# Mutational analysis of a nanobody designed against a DUF386 protein

The target was a DUF386 domain-containing protein from Gammaproteobacteria.

Target sequence: MITGNLSTLTMATLPPVLAGLLARPEHRLAALQARDDGRIQPEGESWFCTLSPACTAPAETRHTEFHRQYLDIQILLTGEEIVHFSCADARNQQAEERKPDLFIVDQPQLPHSVRLQPGDFVIFYPGEAHQALCAAGEAAAVRKSVFKIPLAMLESRA

Starting nanobody sequence: EVQLLESGGGEVQPGGSLRLSCAASGFTFSLPAVHWYRQAPGKQREWVSTILIGDVTRYASSVKGRFTISRDNAKNTLYLQMSSLRAEDTAVYYCAKASHYGSTIDDLDYWGQGTLVTVKP

The two are predicted to dock like this:
Amino acid sequence: MITGNLSTLTMATLPPVLAGLLARPEHRLAALQARDDGRIQPEGESWFCTLSPACTAPAETRHTEFHRQYLDIQILLTGEEIVHFSCADARNQQAEERKPDLFIVDQPQLPHSVRLQPGDFVIFYPGEAHQALCAAGEAAAVRKSVFKIPLAMLESRA
Amino acid sequence: EVQLLESGGGEVQPGGSLRLSCAASGFTFSLPAVHWYRQAPGKQREWVSTILIGDVTRYASSVKGRFTISRDNAKNTLYLQMSSLRAEDTAVYYCAKASHYGSTIDDLDYWGQGTLVTVKP
Repeated sequence: MITGNLSTLTMATLPPVLAGLLARPEHRLAALQARDDGRIQPEGESWFCTLSPACTAPAETRHTEFHRQYLDIQILLTGEEIVHFSCADARNQQAEERKPDLFIVDQPQLPHSVRLQPGDFVIFYPGEAHQALCAAGEAAAVRKSVFKIPLAMLESRA
Repeated sequence: EVQLLESGGGEVQPGGSLRLSCAASGFTFSLPAVHWYRQAPGKQREWVSTILIGDVTRYASSVKGRFTISRDNAKNTLYLQMSSLRAEDTAVYYCAKASHYGSTIDDLDYWGQGTLVTVKP
């Protein structure tokens, strides 16, 4: 798990491929905020990005998930969000695959949390359980961008 | 049993107006984000508008200022008021929602059957 802010990418000590991706002009906070919602996958890229509004809810009503194939870069664009997470590998825990590469943990134990503000990001590697869209008070509207990065993109070290 | 049913589509002249409705059953509109999407012939579905908790609204740049999303919680109905319609607005319009697990088109588990809007050239 890595957390940081788009305005200070070098402080997050990102893997070079992720730092390069997030440094692109079209991925600055203002550029993402101005963009329409939907899925973005530039021609020839193996990663994709989604921009979407969402609603936060009390943590007890939010599911906990992990992935096996993709790494998540979750960027808050507007509003405020709490994400609960664990640094333990959840891939050996009891879980249900609800959709391709979306595993819902039956009995999550999430000792950590991060409170995101606009421009903040959190990165979850495959196996890192996380519970997103938790309310930082009352349930509220947010907007977020989620990059899905295939693990192979990080493992290319020829 | 979540069901979504769109209505109000039809033919209209350029510059005209239509009001689409989406009746919902099996859930209430007051909590989840609910969306309008559209699909023109031969194109992918594209996002049009969203209404969120607290009646926060968002619009695609192509429709902003011309379309208004709203809901009536007493009738459990989502609306899309369309005005200043153009030929490029011709599409099948869908209402949609997620099942609580995501926020993108790939996460939208519930869709209506769609209602056709045709703007005559």

All structures and changes in binding were computed, not measured.

## 1. A33I, T50V, R58G

Binder Ala33 (CDR1) grazed target Cys55. In CDR2, Thr50 and Arg58 packed against target Pro53, and Arg58 also formed a salt bridge with target Asp37 and lay against target Arg143. The triple mutant was a far poorer predicted binder than the starting design. It could not be placed reliably on the target; loss of the salt bridge may have contributed.

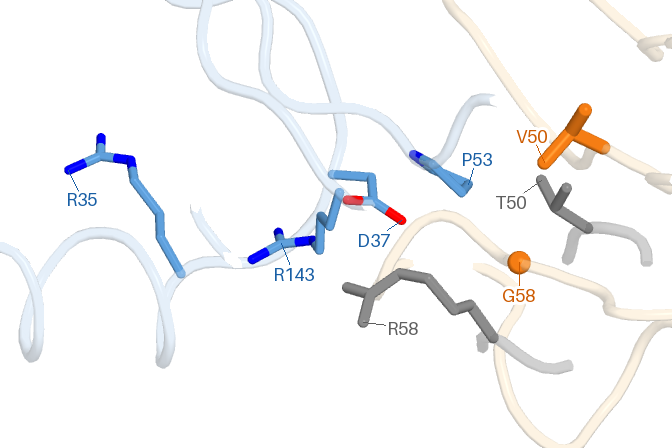
R58G and T50V, with old side chains in gray, new ones in orange and target Asp37, Pro53 and Arg143 in blue. Each close-up shows one of several predicted models, with close polar atoms joined by dashes; the text goes by what most predictions agree on, which may be fewer bonds.

## 2. R58W

This step changed only binder Arg58, the partner of target Asp37. The variant was far inferior by the score and had no dependable pose. Tryptophan offers bulk without charge, so the position probably needed arginine's positive charge or flexible shape.

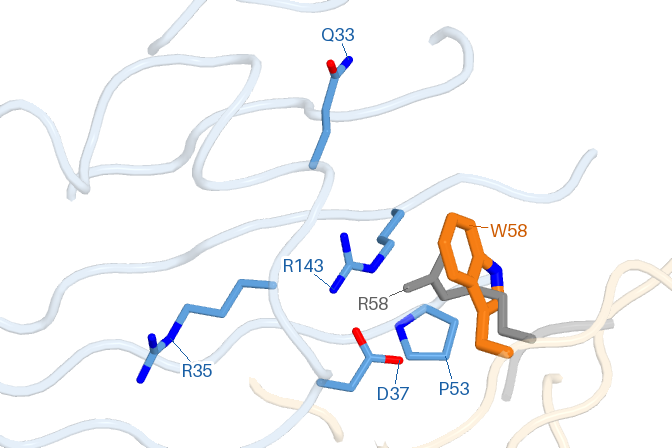
R58W beside target Asp37, Pro53 and Arg143.

## 3. T50F, Y101N, L108Y

Binder Thr50 rested on target Pro53. In CDR3, Tyr101 had no steady contact and Leu108 brushed target Lys99. A much poorer predicted binder resulted. Its placement was uncertain, and crowding of target Pro53 by phenylalanine was only one possible cause.

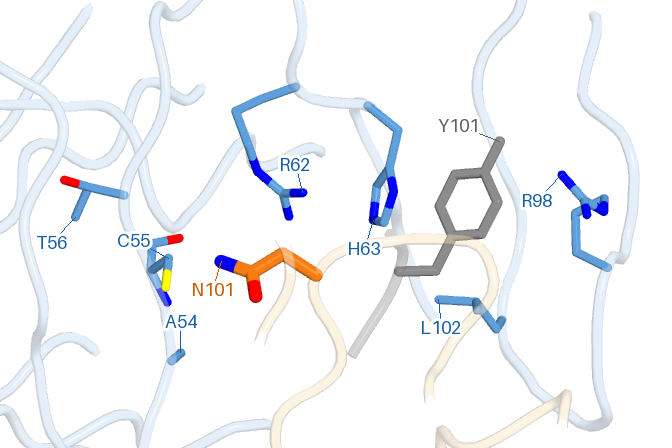
Y101N superimposed on the earlier pose, near target Arg62, His63 and Arg98.

## 4. S103E

Ser103 in CDR3 made a backbone hydrogen bond with target Ser52. The glutamate variant was a better predicted binder and became the working design. Binder Glu103 only skimmed target Pro53 and Ala54, while binder Ile105 gained packing against target Gly38. The benefit may therefore have come from an adjustment of the loop.

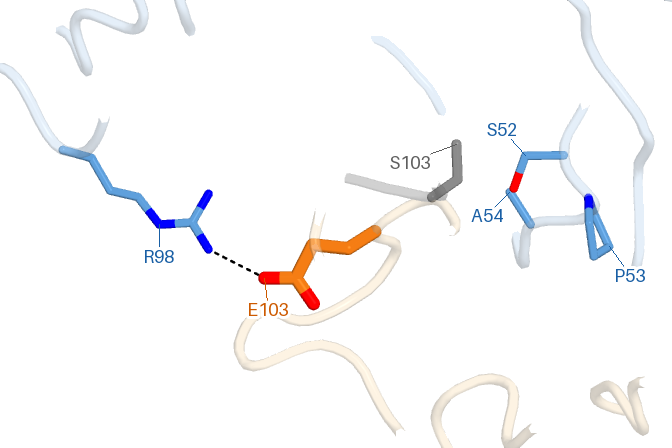
S103E with target Ser52, Pro53 and Ala54.

## 5. H100E

His100 in CDR3 lightly touched target His63. With glutamate there, predicted binding was essentially unchanged, and the mutation was not kept. Binder Glu100 grazed target Arg62 and His63, apparently too peripheral to matter. Binder Tyr101 gained a hydrogen bond to target Arg98 and binder Thr104 met target Val146, without net benefit.

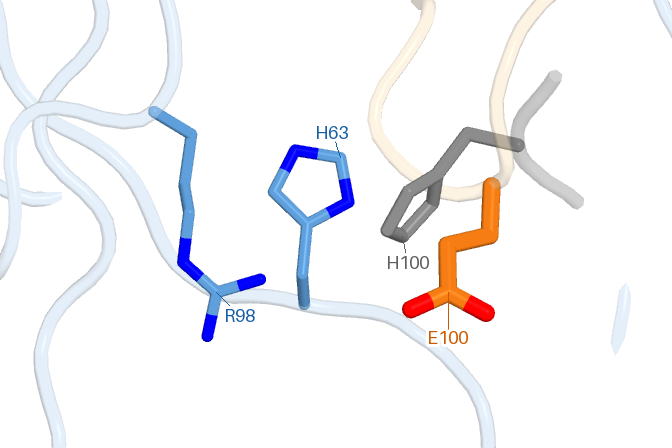
H100E near target His63 and Arg98.

## 6. S99G

Ser99 in CDR3 was hydrogen-bonded to target Arg98. By the score, the glycine variant was comparable to the working design, which was retained. The bond disappeared, but binder Tyr101 formed one with the same arginine, perhaps compensating.

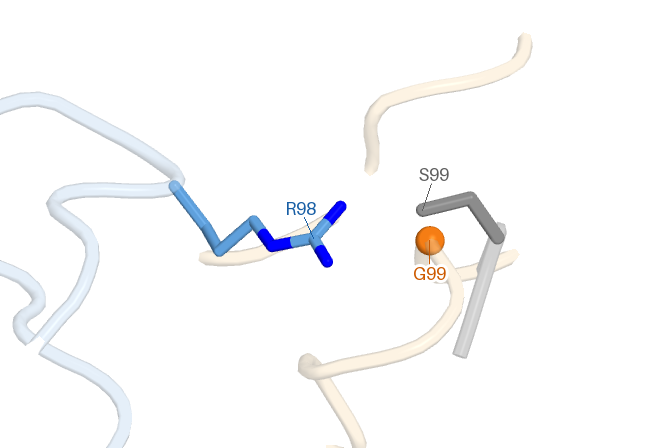
S99G beside target Arg98.

## 7. L52F, S99K, D106R

Leu52 in CDR2 nestled against target Pro53, Ala54, Cys55 and Ala141. In CDR3, Ser99 bonded to target Arg98, while Asp106 paired with target Arg39 and hydrogen-bonded to target Thr50. The combination was far inferior by the score, and no reliable complex emerged. Both new positive charges could have been repelled by the target arginines, and phenylalanine may have fitted poorly.

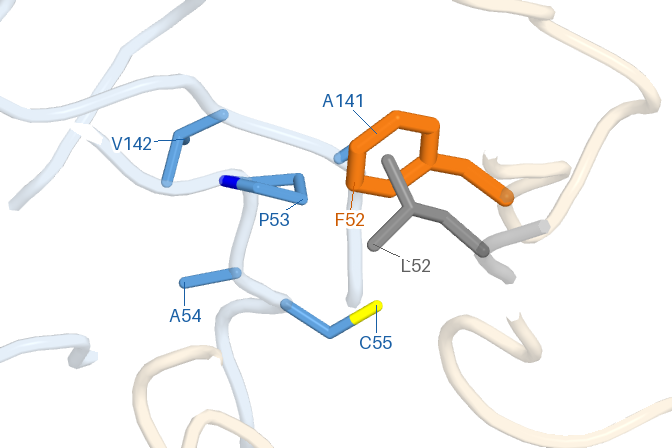
L52F with target Pro53, Ala54, Cys55 and Ala141.

## 8. G102V

Gly102 in CDR3 had no persistent target contact. Valine made the nanobody a poorer predicted binder. The pose shifted, with the valine grazing target Ser52 and Leu133. Binder Asp107 lost a salt bridge to target Lys99, and binder Glu103 gained one to target Lys148 but approached the target's like-charged Asp72. Glycine may have allowed a loop conformation that a branched side chain hindered.

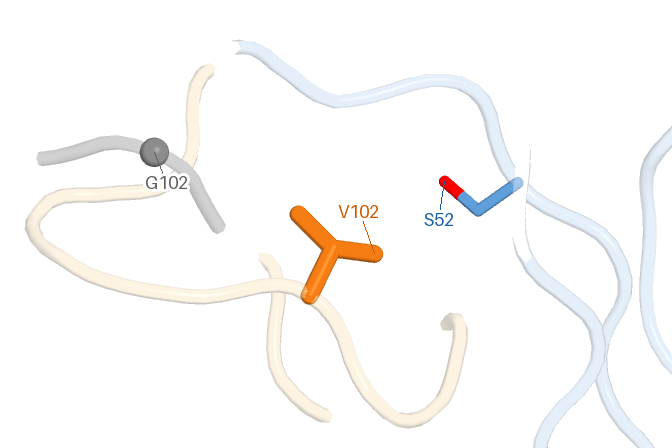
G102V near target Ser52, with the old binder superimposed on the new pose.

## 9. L52V, G102L, D106Q

Binder Leu52 covered target Pro53 to Cys55 and Ala141, binder Gly102 had no steady partner, and binder Asp106 engaged target Arg39 and Thr50. The score ranked this variant as inferior to the working design. In a shifted pose, the valine retained only target Pro53, the leucine and glutamine made glancing contacts, and the salt bridge to target Arg39 was gone. Any of the three mutations could have been responsible.

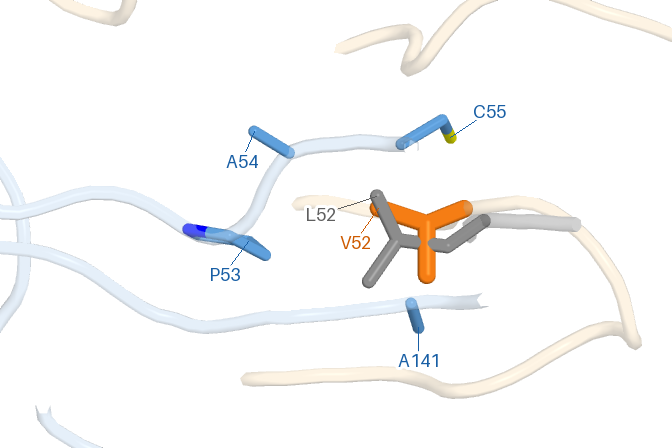
L52V with target Pro53, Ala54, Cys55 and Ala141.

## 10. V56I, G102M, D109L

Val56 in CDR2 leaned on target Ala141. In CDR3, Gly102 lacked stable contacts and Asp109 just reached target Arg98 and Lys99. Together the mutations gave a far poorer predicted binder, with no well-defined pose. Loss of glycine's flexibility, or of an acid near basic residues, was a plausible cause.

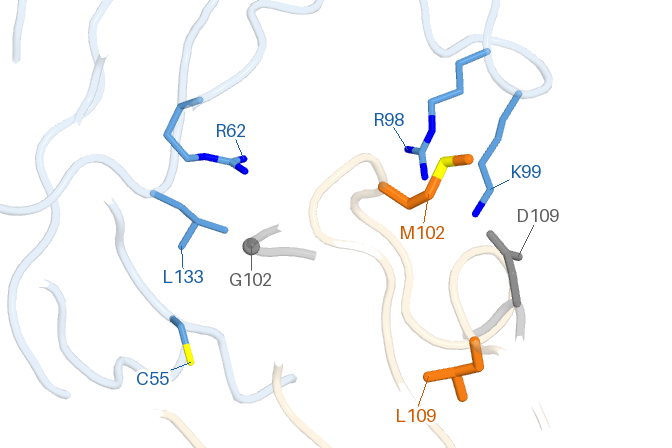
G102M and D109L superimposed on the earlier pose, with target Arg62, Arg98, Lys99 and Leu133.

## 11. V34M, H100E, I105L

Val34 in CDR1 had no steady target contact, and binder His100 brushed target His63. Ile105 in CDR3 lay against target Asp37, Gly38, Thr50 and Ser52, with a backbone hydrogen bond to the last. The variant was far superior by the score, and all three mutations were carried forward.

Binder Leu105 kept that bond and packed against target Asp37, Ser52 and now Pro53, while binder Thr104 reached target Val146. The binder's Met34 and Glu100 had no steady partners, and H100E alone had been neutral. A better fit from leucine's different branching was thus a likely explanation, although I105L was not tested alone.

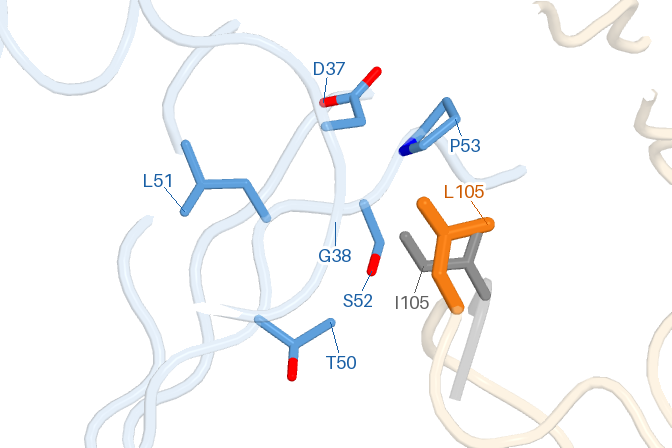
I105L among target Asp37, Gly38, Thr50, Ser52 and Pro53.

## 12. L52V, E103Y, L105I

Binder Leu52 and Leu105 both contacted target Pro53 and its neighbors. Binder Glu103 now formed a salt bridge with target Arg62 and lay against target His63 and Leu133, close to the target's acidic Glu65. This step yielded a much poorer predicted binder. The valine lost target Ala54, and the isoleucine moved to target Arg39 and Thr50. The tyrosine met target Ala54 and Leu133 and made a backbone hydrogen bond to target Ser52, which apparently did not offset the lost charge pair and altered packing.

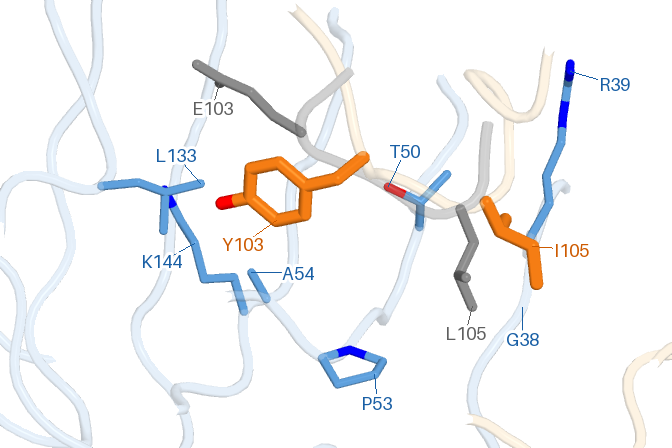
E103Y and L105I with target Arg39, Thr50, Ala54 and Leu133.

## 13. L52W, I53S, D109Q

In CDR2, Leu52 sat on the target patch around Ala54, and Ile53 on target Cys55, Ala139 and Ala140. Binder Asp109 formed a salt bridge with target Lys99. By the score, the mutant was far inferior, and its position on the target was unresolved. Tryptophan may have been too large, serine too small and polar, or the lost charge important.

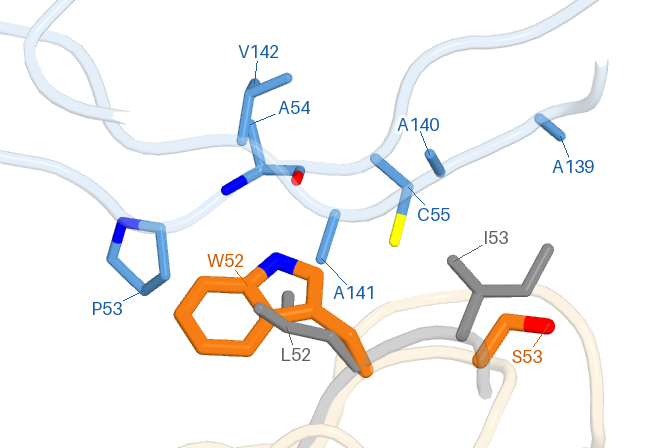
L52W and I53S superimposed on the earlier pose, with target Pro53 to Cys55 and Ala139 to Val142.

## 14. P32S, E103T, L105I

Pro32 in CDR1 made no lasting contact, binder Glu103 paired with target Arg62, and binder Leu105 touched target Asp37, Ser52 and Pro53. The result was a far poorer predicted binder. The serine found no partner, the threonine kept only target Leu133, and the isoleucine moved to target Gly38 and Thr50, while binder Asp106 lost its packing on the latter. As in step 12, the binder's Glu103 and Leu105 were replaced together, suggesting that at least one mattered.

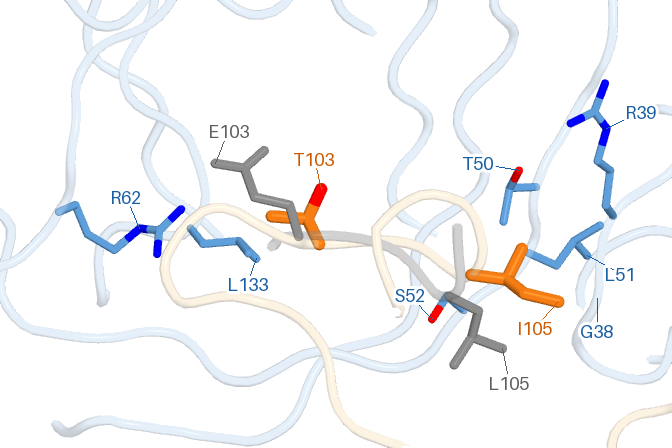
L105I and E103T with target Gly38, Thr50, Arg62 and Leu133.

## 15. L52K, Y59H, E103Y

In CDR2, Leu52 covered target Pro53 to Cys55 and Tyr59 skimmed target Asp36; binder Glu103 paired with target Arg62. The variant proved far inferior by the score and gave no trustworthy pose. Placing lysine on a nonpolar patch and removing a salt bridge could each have been costly.

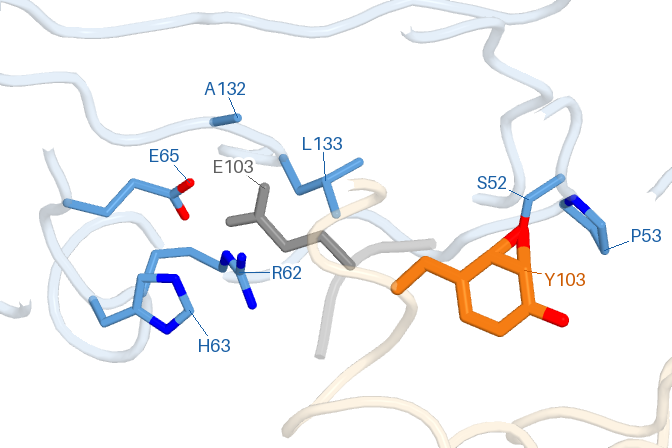
E103Y near target Arg62, His63, Glu65 and Leu133.

## 16. A33P, A98L, S99G

Ala33 in CDR1 and Ala98 in CDR3 had no steady contacts in the working design, and binder Ser99 grazed target Lys99. These mutations produced a better predicted binder and were kept. Binder Pro33 packed against target Cys55, and binder Glu100 gained a salt bridge with target Arg98. The binder's Leu98 and Gly99 made no stable contacts but may have reshaped CDR3. S99G alone had been neutral earlier, and the contributions here could not be separated.

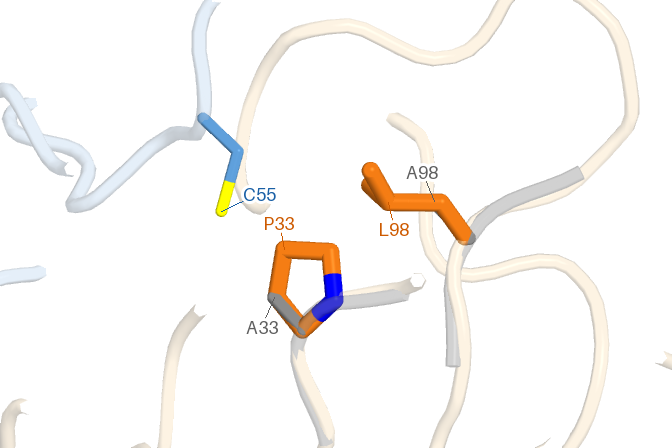
A33P and A98L with target Cys55.

## Final design and preferences of the target

The best design, from step 16, carried A33P, V34M, A98L, S99G, H100E, S103E and I105L. It was a far better predicted binder than the starting nanobody, with a confidently modelled interface.

Final sequence: EVQLLESGGGEVQPGGSLRLSCAASGFTFSLPPMHWYRQAPGKQREWVSTILIGDVTRYASSVKGRFTISRDNAKNTLYLQMSSLRAEDTAVYYCAKLGEYGETLDDLDYWGQGTLVTVKP

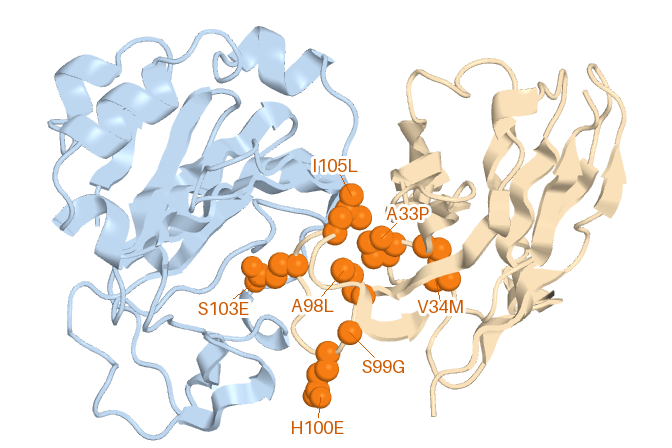
The final complex, with the target in pale blue, the binder in pale orange and the mutated side chains as orange spheres.

The predictions favored medium-sized nonpolar side chains over the target's Pro53 to Cys55 strand and its Ala139 to Ala141 segment. The binder supplied these through Pro33, Leu52, Ile53, Val56 and Leu105, alongside its small Thr50. Around this patch, the models favored complementary charges: binder Arg58 for target Asp37, and binder Glu100, Glu103, Asp106 and Asp109 for target Arg98, Arg62, Arg39 and Lys99, respectively. Framework Trp47 and Ser61 added packing and hydrogen bonding at target Asp36.

Single mutations argued against tryptophan at binder position 58 and valine at 102, and every variant lacking the binder's Arg58 or Gly102 was a poorer predicted binder. On evidence from combined mutations only, the predictions also disfavored replacing the binder's Thr50 or Leu52, returning its Leu105 to isoleucine, or removing its acids at positions 103, 106 and 109.